# Nanobody replacements against mitochondrial inner membrane protease subunit 2

The target is mitochondrial inner membrane protease subunit 2 from Rhabditida: MLRFAVRLTSGICVAVTAFDMIGHPAVVTGASMTPTLEGSDARWWHRDMVWLTPRRSRLPNVGDIITFVSPREPEKIHIKRVKALEGDIVKPRHRDELMLVPKGCCWMESDNPENAYDSNVYGPVSIGLMKSRATHIIWPPSRWKHL

The starting nanobody, numbered sequentially along its chain: QVQLQESGGGLVQAGGSLRLSCAASGSEEAFPLMGWYRQAPGKEREFVAGILINGGANYADSVKGRFTISRDNAKNTVYLQMNSLKPEDTAVYYCAVNNNEIVPPGTFGDDAYNYWGQGTQVTVSS

Predicted complex (target, then binder):
């Protein structure tokens, strides 16, 4: 009985830890990442579902798709693409002046050019606001892909 | 702070028309999703219509062909044009919007909308 109890308890702990390290599913809402991610249908089963992982979410590379807390609306979660990292120089779309991405920040942009509420509006995003990295579209099956 | 202000409800005779409006404030950007729900006395709240930021719309079968949803992204306002009204359309109509770009799977359906209005009464007399 003790061996069984220890094995069962250890198995539960490993499963919980692996789930926390692997990630979780989430549903895309809105059009900011169109056409990469489709999230504009009122019916949830017509929207893309992505796999989100905390792994390397605060160590992003250019091209990663990251969820983060909005710098301007703390209760809002954004999903955007990393376009530049700390030390890179960017040119914001509606400014002529170049900008250096500060230490500890990334430059985040929407994939949809018609939805530009991103770093072009609120500036560089601290890595401390980053929550997860989107790895796959996992639903619907016809749209399954590695991101 | 997101706030929703509905208007345009009232009393109308069967076969008549009403136009509901809902102005959203407290966000610097257009909402990804806006919509209308209704709740008749003694019934569960039901979906009426939803509209995407790009103008794509979806309707409940019971209102298809009679109701038209539209939005003005510059004003963050959604409209519901209700034509050929029936006594069965009598309900409190709620405006709803979604401000998040990612939501958990366990919040599908009604949970697609994270802000709700106070409701406006629509009464259709025979």
């Amino acid at each position: 009985m003790l061996r069984f109890a220890v094995r069962l308890t250890s198995g539960i702990c490993v499963a919980v830890t692996a789930f926390d390290m692997i990630g979780h599913p989430a549903v895309v809402t809105g059009a900011s990442m169109t056409p990469t991610l489709e999230g504009s249908d009122a019916r949830w089963w017509h929207r893309d579902m992505v796999w989100l992982t905390p792994r390397r979410s605060r160590l992003p590379n250019v091209g990663d798709i990251i969820t983060f807390v909005s710098p301007r609306e703390p209760e809002k979660i954004h999903i955007k693409r990393v376009k530049a990292l700390e030390g890179d120089i960017v040119k914001p779309r509606h400014r002529d002046e170049l900008m250096l991405v500060p230490k500890g920040c990334c430059w985040m942009e929407s994939d949809n050019p018609e939805n530009a509420y991103d770093s072009n509006v609120y500036g560089p995003v601290s890595i401390g606001l980053m929550k997860s990295r989107a790895t796959h579209i996992i639903w619907p099956p016809s749209r399954w892909k590695h991101l | 702070q997101v706030q929703l202000q509905e208007s345009g409800g009232g009393l109308v005779q069967a076969g008549g028309s009403l136009r509901l409006s809902c102005a959203a404030s407290g966000s610097e950007e257009a909402f990804p999703l806006m919509g209308w729900y209704r709740q008749a006395p003694g019934k569960e709240r039901e979906f009426v219509a939803g509209i995407l930021i790009n103008g794509g719309a979806n309707y409940a079968d019971s209102v298809k062909g009679r109701f038209t949803i539209s939005r003005d992204n510059a004003k963050n306002t959604v409209y519901l044009q209700m034509n050929s009204l029936k006594p069965e359309d009598t309900a409190v109509y709620y405006c709803a919007v979604n401000n998040n770009e990612i939501v958990p799977p366990g919040t599908f359906g009604d949970d697609a909308y994270n802000y709700w209005g106070q409701g406006t009464q629509v009464t259709v007399s025979s």

The complexes are computer models and the binding outcomes are predictions drawn from them, not measurements.

## CDR3 and CDR1 side chains

F108, in the binder's CDR3, rests against target W44, so what does F108L do? The replacement is predicted to be neutral. Leucine still reaches W44, suggesting that this contact does not require an aromatic ring.

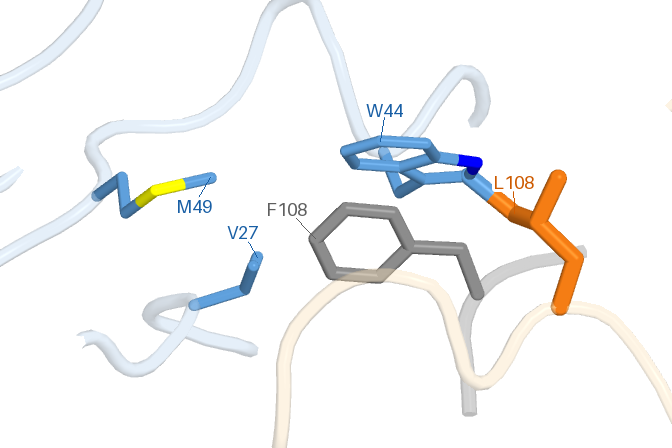
F108L beside target V27, W44 and M49, with the old side chain gray, the new one orange and target residues blue. Only one of the repeated predictions is pictured each time, with dashes for its possible hydrogen bonds; the text goes by what most predictions agree on, which may be fewer bonds.

How about V103L, where CDR3 pairs backbone to backbone with target V27? The mutant scores about level with the starting design. The pairing persists, as it can with either side chain, and binder Y115 gains a hydrogen bond to target E75.

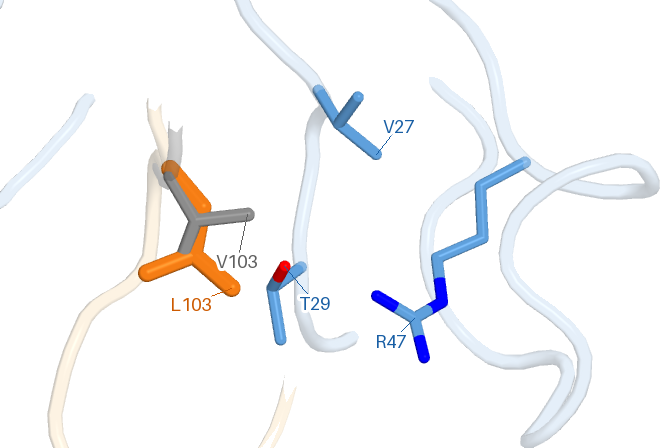
V103L with target V27, T29 and R47.

In CDR1, E29 forms a salt bridge with target K76 and lies against target Y117; what follows from E29Q? The prediction hardly moves. Glutamine keeps the Y117 contact and hydrogen-bonds to K76, so an uncharged polar partner seems enough for this lysine.

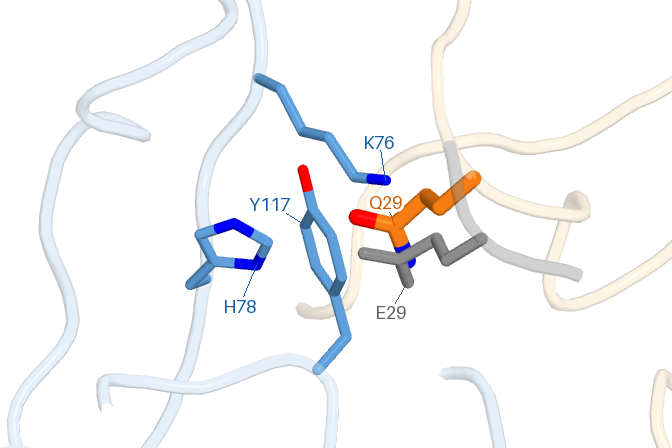
E29Q with target K76, H78 and Y117.

What if P105V and G109R are made together in CDR3, where P105 touches target P25 and M49 and G109 has no stable partner? The pair is predicted to be neutral, and the starting design stays. Valine keeps both contacts, adds target A26 and pairs its backbone with P25, while arginine finds no lasting partner. Binder E101 loses its hydrogen bond to target H78, so gains and losses may cancel.

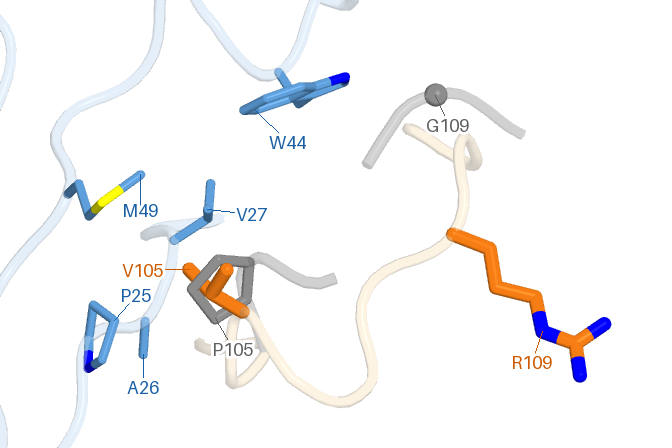
P105V and G109R with target P25, A26, V27, W44 and M49.

Nearby G106 makes no lasting contact with the target, so what comes of G106P? This mutant comes out ahead in the prediction and becomes the best design so far. Proline settles against target W44. Its ring suits a flat aromatic surface, and it may also steady a loop that glycine leaves flexible.

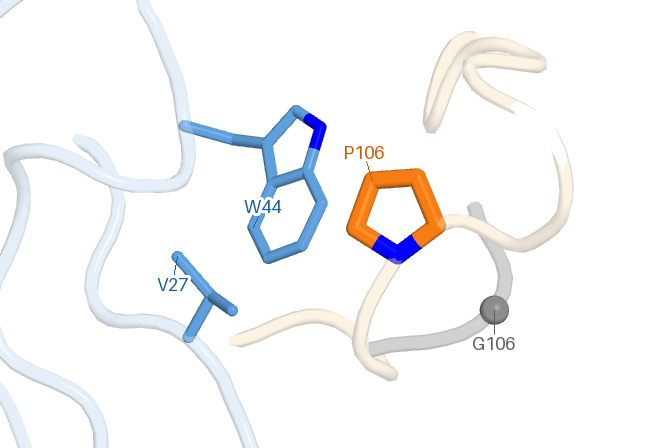
G106P with target V27 and W44.

Back at binder E29, with its salt bridge to target K76 and its contact with target Y117, how does E29F fare? It scores below the best design so far. Phenylalanine still touches Y117 but makes no bond to K76, and binder E28 loses its hydrogen bond to Y117. Since glutamine is tolerated, the missing ingredient is probably polarity rather than charge.

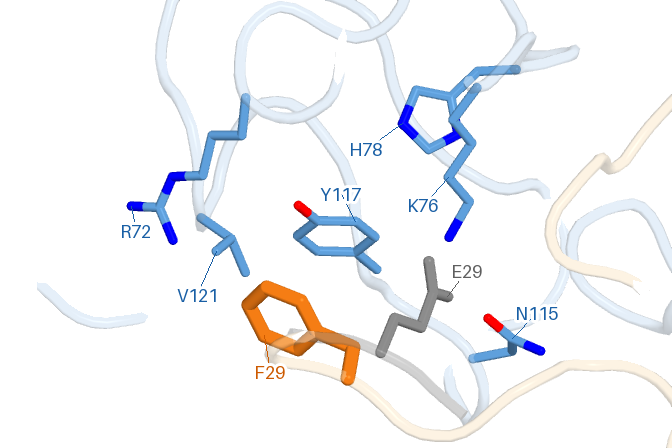
E29F with target R72, K76, H78 and Y117.

Binder S27 hydrogen-bonds to target E73, and binder I102 nestles among target A26, V27, V28, T67 and I77; what happens with S27Y plus I102F? The mutant falls far behind in the prediction. No reliable binding arrangement emerges, so there are no new contacts to read. Aromatic bulk could crowd either site, and this pair cannot tell us which.

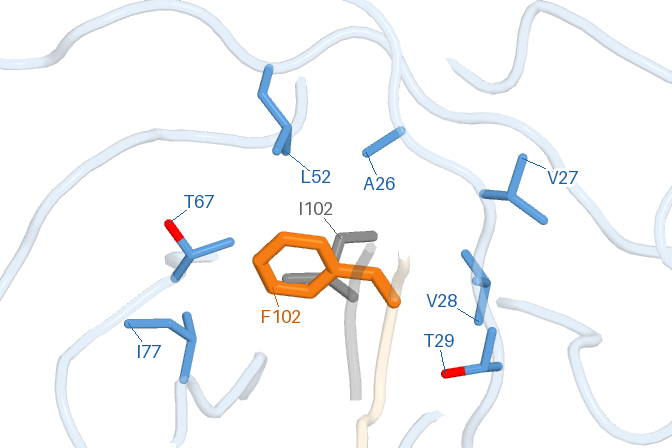
I102F with target A26, V27, V28, T67 and I77.

## CDR3 near target W44 and V27

With binder P106 lying on target W44, what is the effect of P106Y? It is predicted to be deleterious. Tyrosine holds no stable contact, and binder P105 slips away from target V27. Neither glycine nor tyrosine engages W44 here, which points to proline's compact shape and restricted backbone as the useful features.

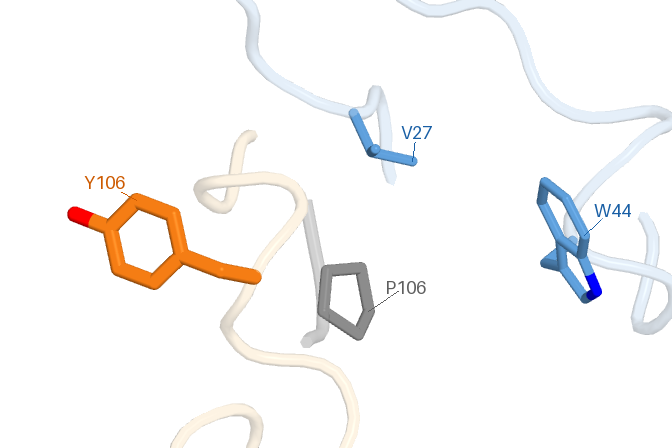
P106Y with target V27 and W44.

And V103T, at the binder's backbone pairing with target V27? This mutant is superior by the score and, carrying G106P with it, becomes the best design so far. The pairing is unchanged, so the contacts do not explain the gain. Threonine keeps the strand-friendly branching of valine that leucine lacks, and its hydroxyl may better suit the neighborhood of target T29.

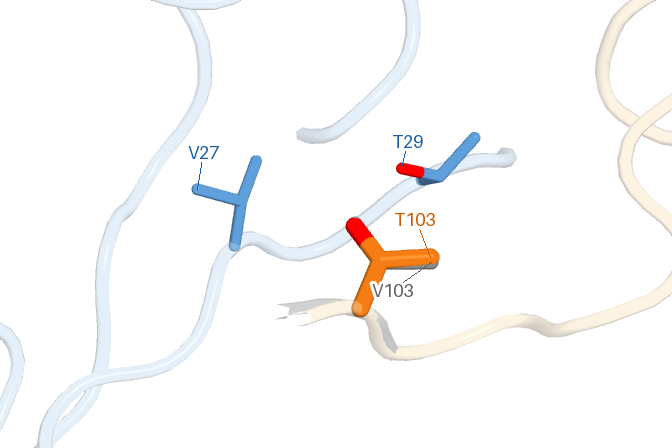
V103T with target V27 and T29.

## The polar patch from target R72 to K80

Binder E28 forms a salt bridge with target R72, hydrogen-bonds to target E73 through its backbone, and both touches and hydrogen-bonds to target Y117. Where does E28Q leave us? Behind the best design so far, in the prediction. Of those contacts only the backbone bond survives, and binder I102 loses touch with target V27. Unlike its neighbor at 29, this position appears to need the negative charge.

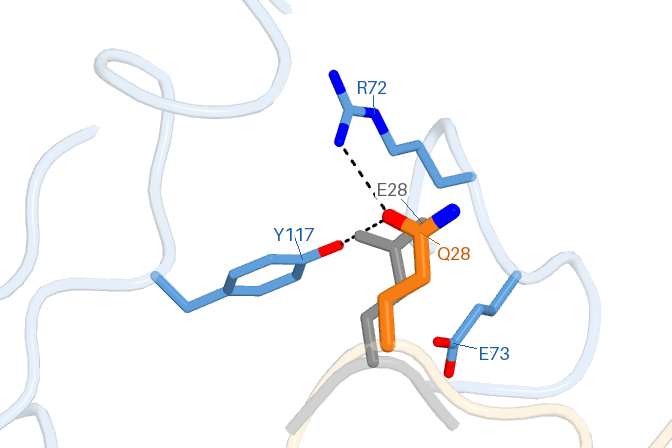
E28Q with target R72, E73 and Y117.

What about N99K in CDR3, where asparagine hydrogen-bonds to target E73 and leans on target K76? The mutant is inferior by the score. Lysine stays against K76 and gains a salt bridge with target E75, but the E73 bond disappears, as does the bond from binder E28 to target Y117. An exposed salt bridge apparently fails to repay the disturbance.

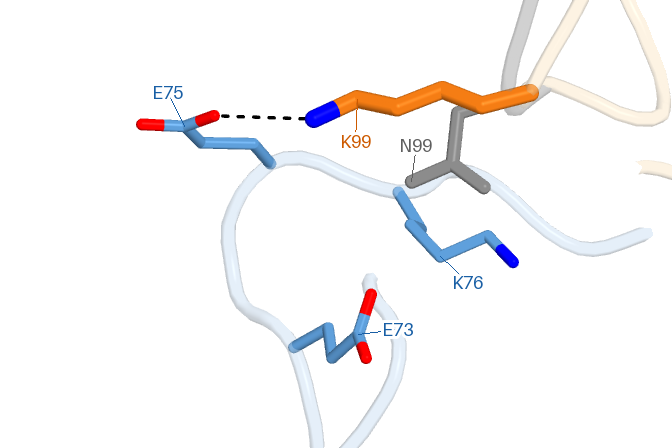
N99K with target E73, E75 and K76.

Binder E101 pairs its backbone with target T29 and I77, hydrogen-bonds to target S32, H78 and the I79 backbone, and forms a salt bridge with target K80. What does E101P make of this? It scores below the best design so far. Proline keeps the T29 pairing but only rests against I77, H78 and I79, while binder I102 trades target V27 and I77 for I79. The likely reason is that proline has neither a carboxylate nor a backbone NH to sustain the network.

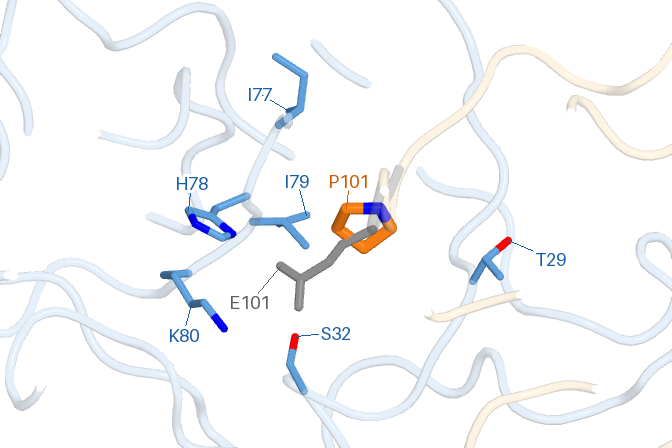
E101P with target T29, S32, I77, H78, I79 and K80.

How does E101W fare in that same network of hydrogen bonds and charge? The predicted effect is strongly deleterious. The model finds no dependable placement for the binder. Tryptophan, like proline, lacks the carboxylate, and it is probably also too large for the site.

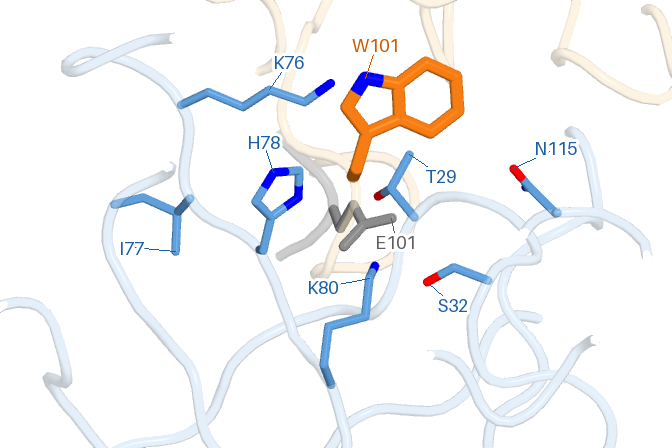
E101W laid onto the earlier design's pose, with target T29, S32, I77, H78 and K80.

What does S27Y do alone, in place of the CDR1 serine that hydrogen-bonds to target E73? It comes out behind in the prediction. Tyrosine lies against target E73 and K76 and hydrogen-bonds to K76, but the serine's bond goes, along with backbone bonds from binder E28 to E73 and from binder G109 to target W44. The ring may be nudging the binder out of position. The drop is milder than with I102F present, hinting that phenylalanine adds harm, though it is never tested alone.

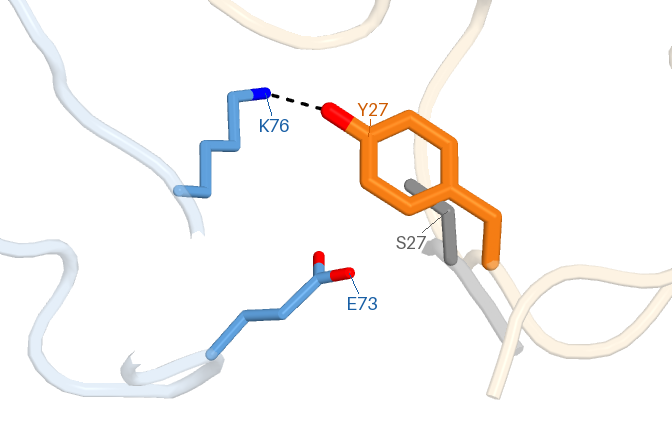
S27Y with target E73 and K76.

## The target loop from S40 toward W44

G56 in CDR2 only grazes target A42, and D110 in CDR3 only grazes target W44; what do G56S and D110E do together? They are predicted to be beneficial, giving a new best design so far. Serine touches target D41 and hydrogen-bonds to the A42 backbone, while glutamate still just brushes W44. Binder N54 gains a hydrogen bond to the target S40 backbone, and binder T103 one to target T29. Binder I102 shifts from target A26 and V27 to I79, and binder E101 releases target H78. A firmer CDR2 contact is a plausible cause, but neither replacement can be credited separately.

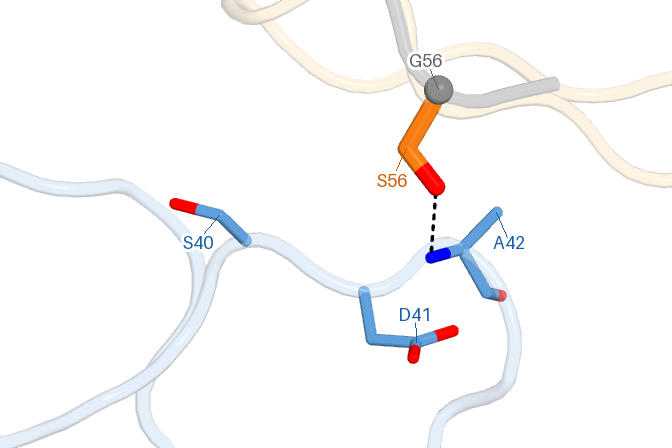
G56S with target S40, D41 and A42.

## The whole interface

The best design overall carries G56S, V103T, G106P and D110E: QVQLQESGGGLVQAGGSLRLSCAASGSEEAFPLMGWYRQAPGKEREFVAGILINGSANYADSVKGRFTISRDNAKNTVYLQMNSLKPEDTAVYYCAVNNNEITPPPTFGEDAYNYWGQGTQVTVSS

It scores far above the starting design, although its modeled interface is only moderately certain.

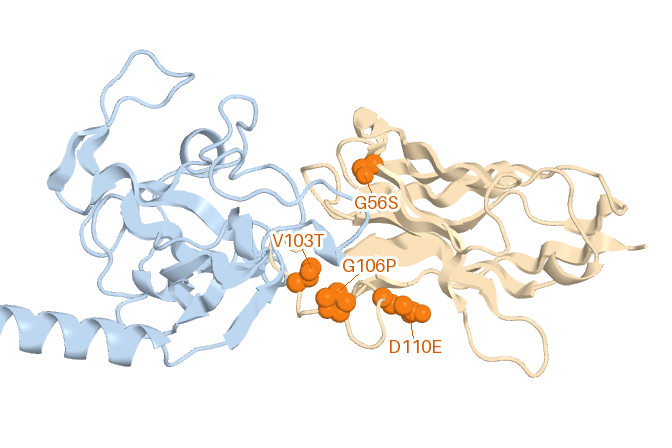
The final complex, with the target pale blue, the binder pale orange and side chains that differ from the start as orange spheres.

What, then, does this target want? The predictions favor a CDR3 that follows the backbone of target V27 to T29, with glutamate at binder 101 reaching target S32 and K80, isoleucine retained at 102, threonine at 103 and proline at 106 against target W44. In CDR1, they favor a small polar residue at 27 for target E73, a negative charge at 28 for target R72, and glutamate or glutamine at 29 for target K76. Serine at binder 56, paired with glutamate at 110, is also favored, while 108 accepts either phenylalanine or leucine.

They argue against aromatic side chains at binder 27, 29, 101 and 106, and possibly 102. They also disfavor lysine at 99 and the loss of the carboxylate at 28 or 101.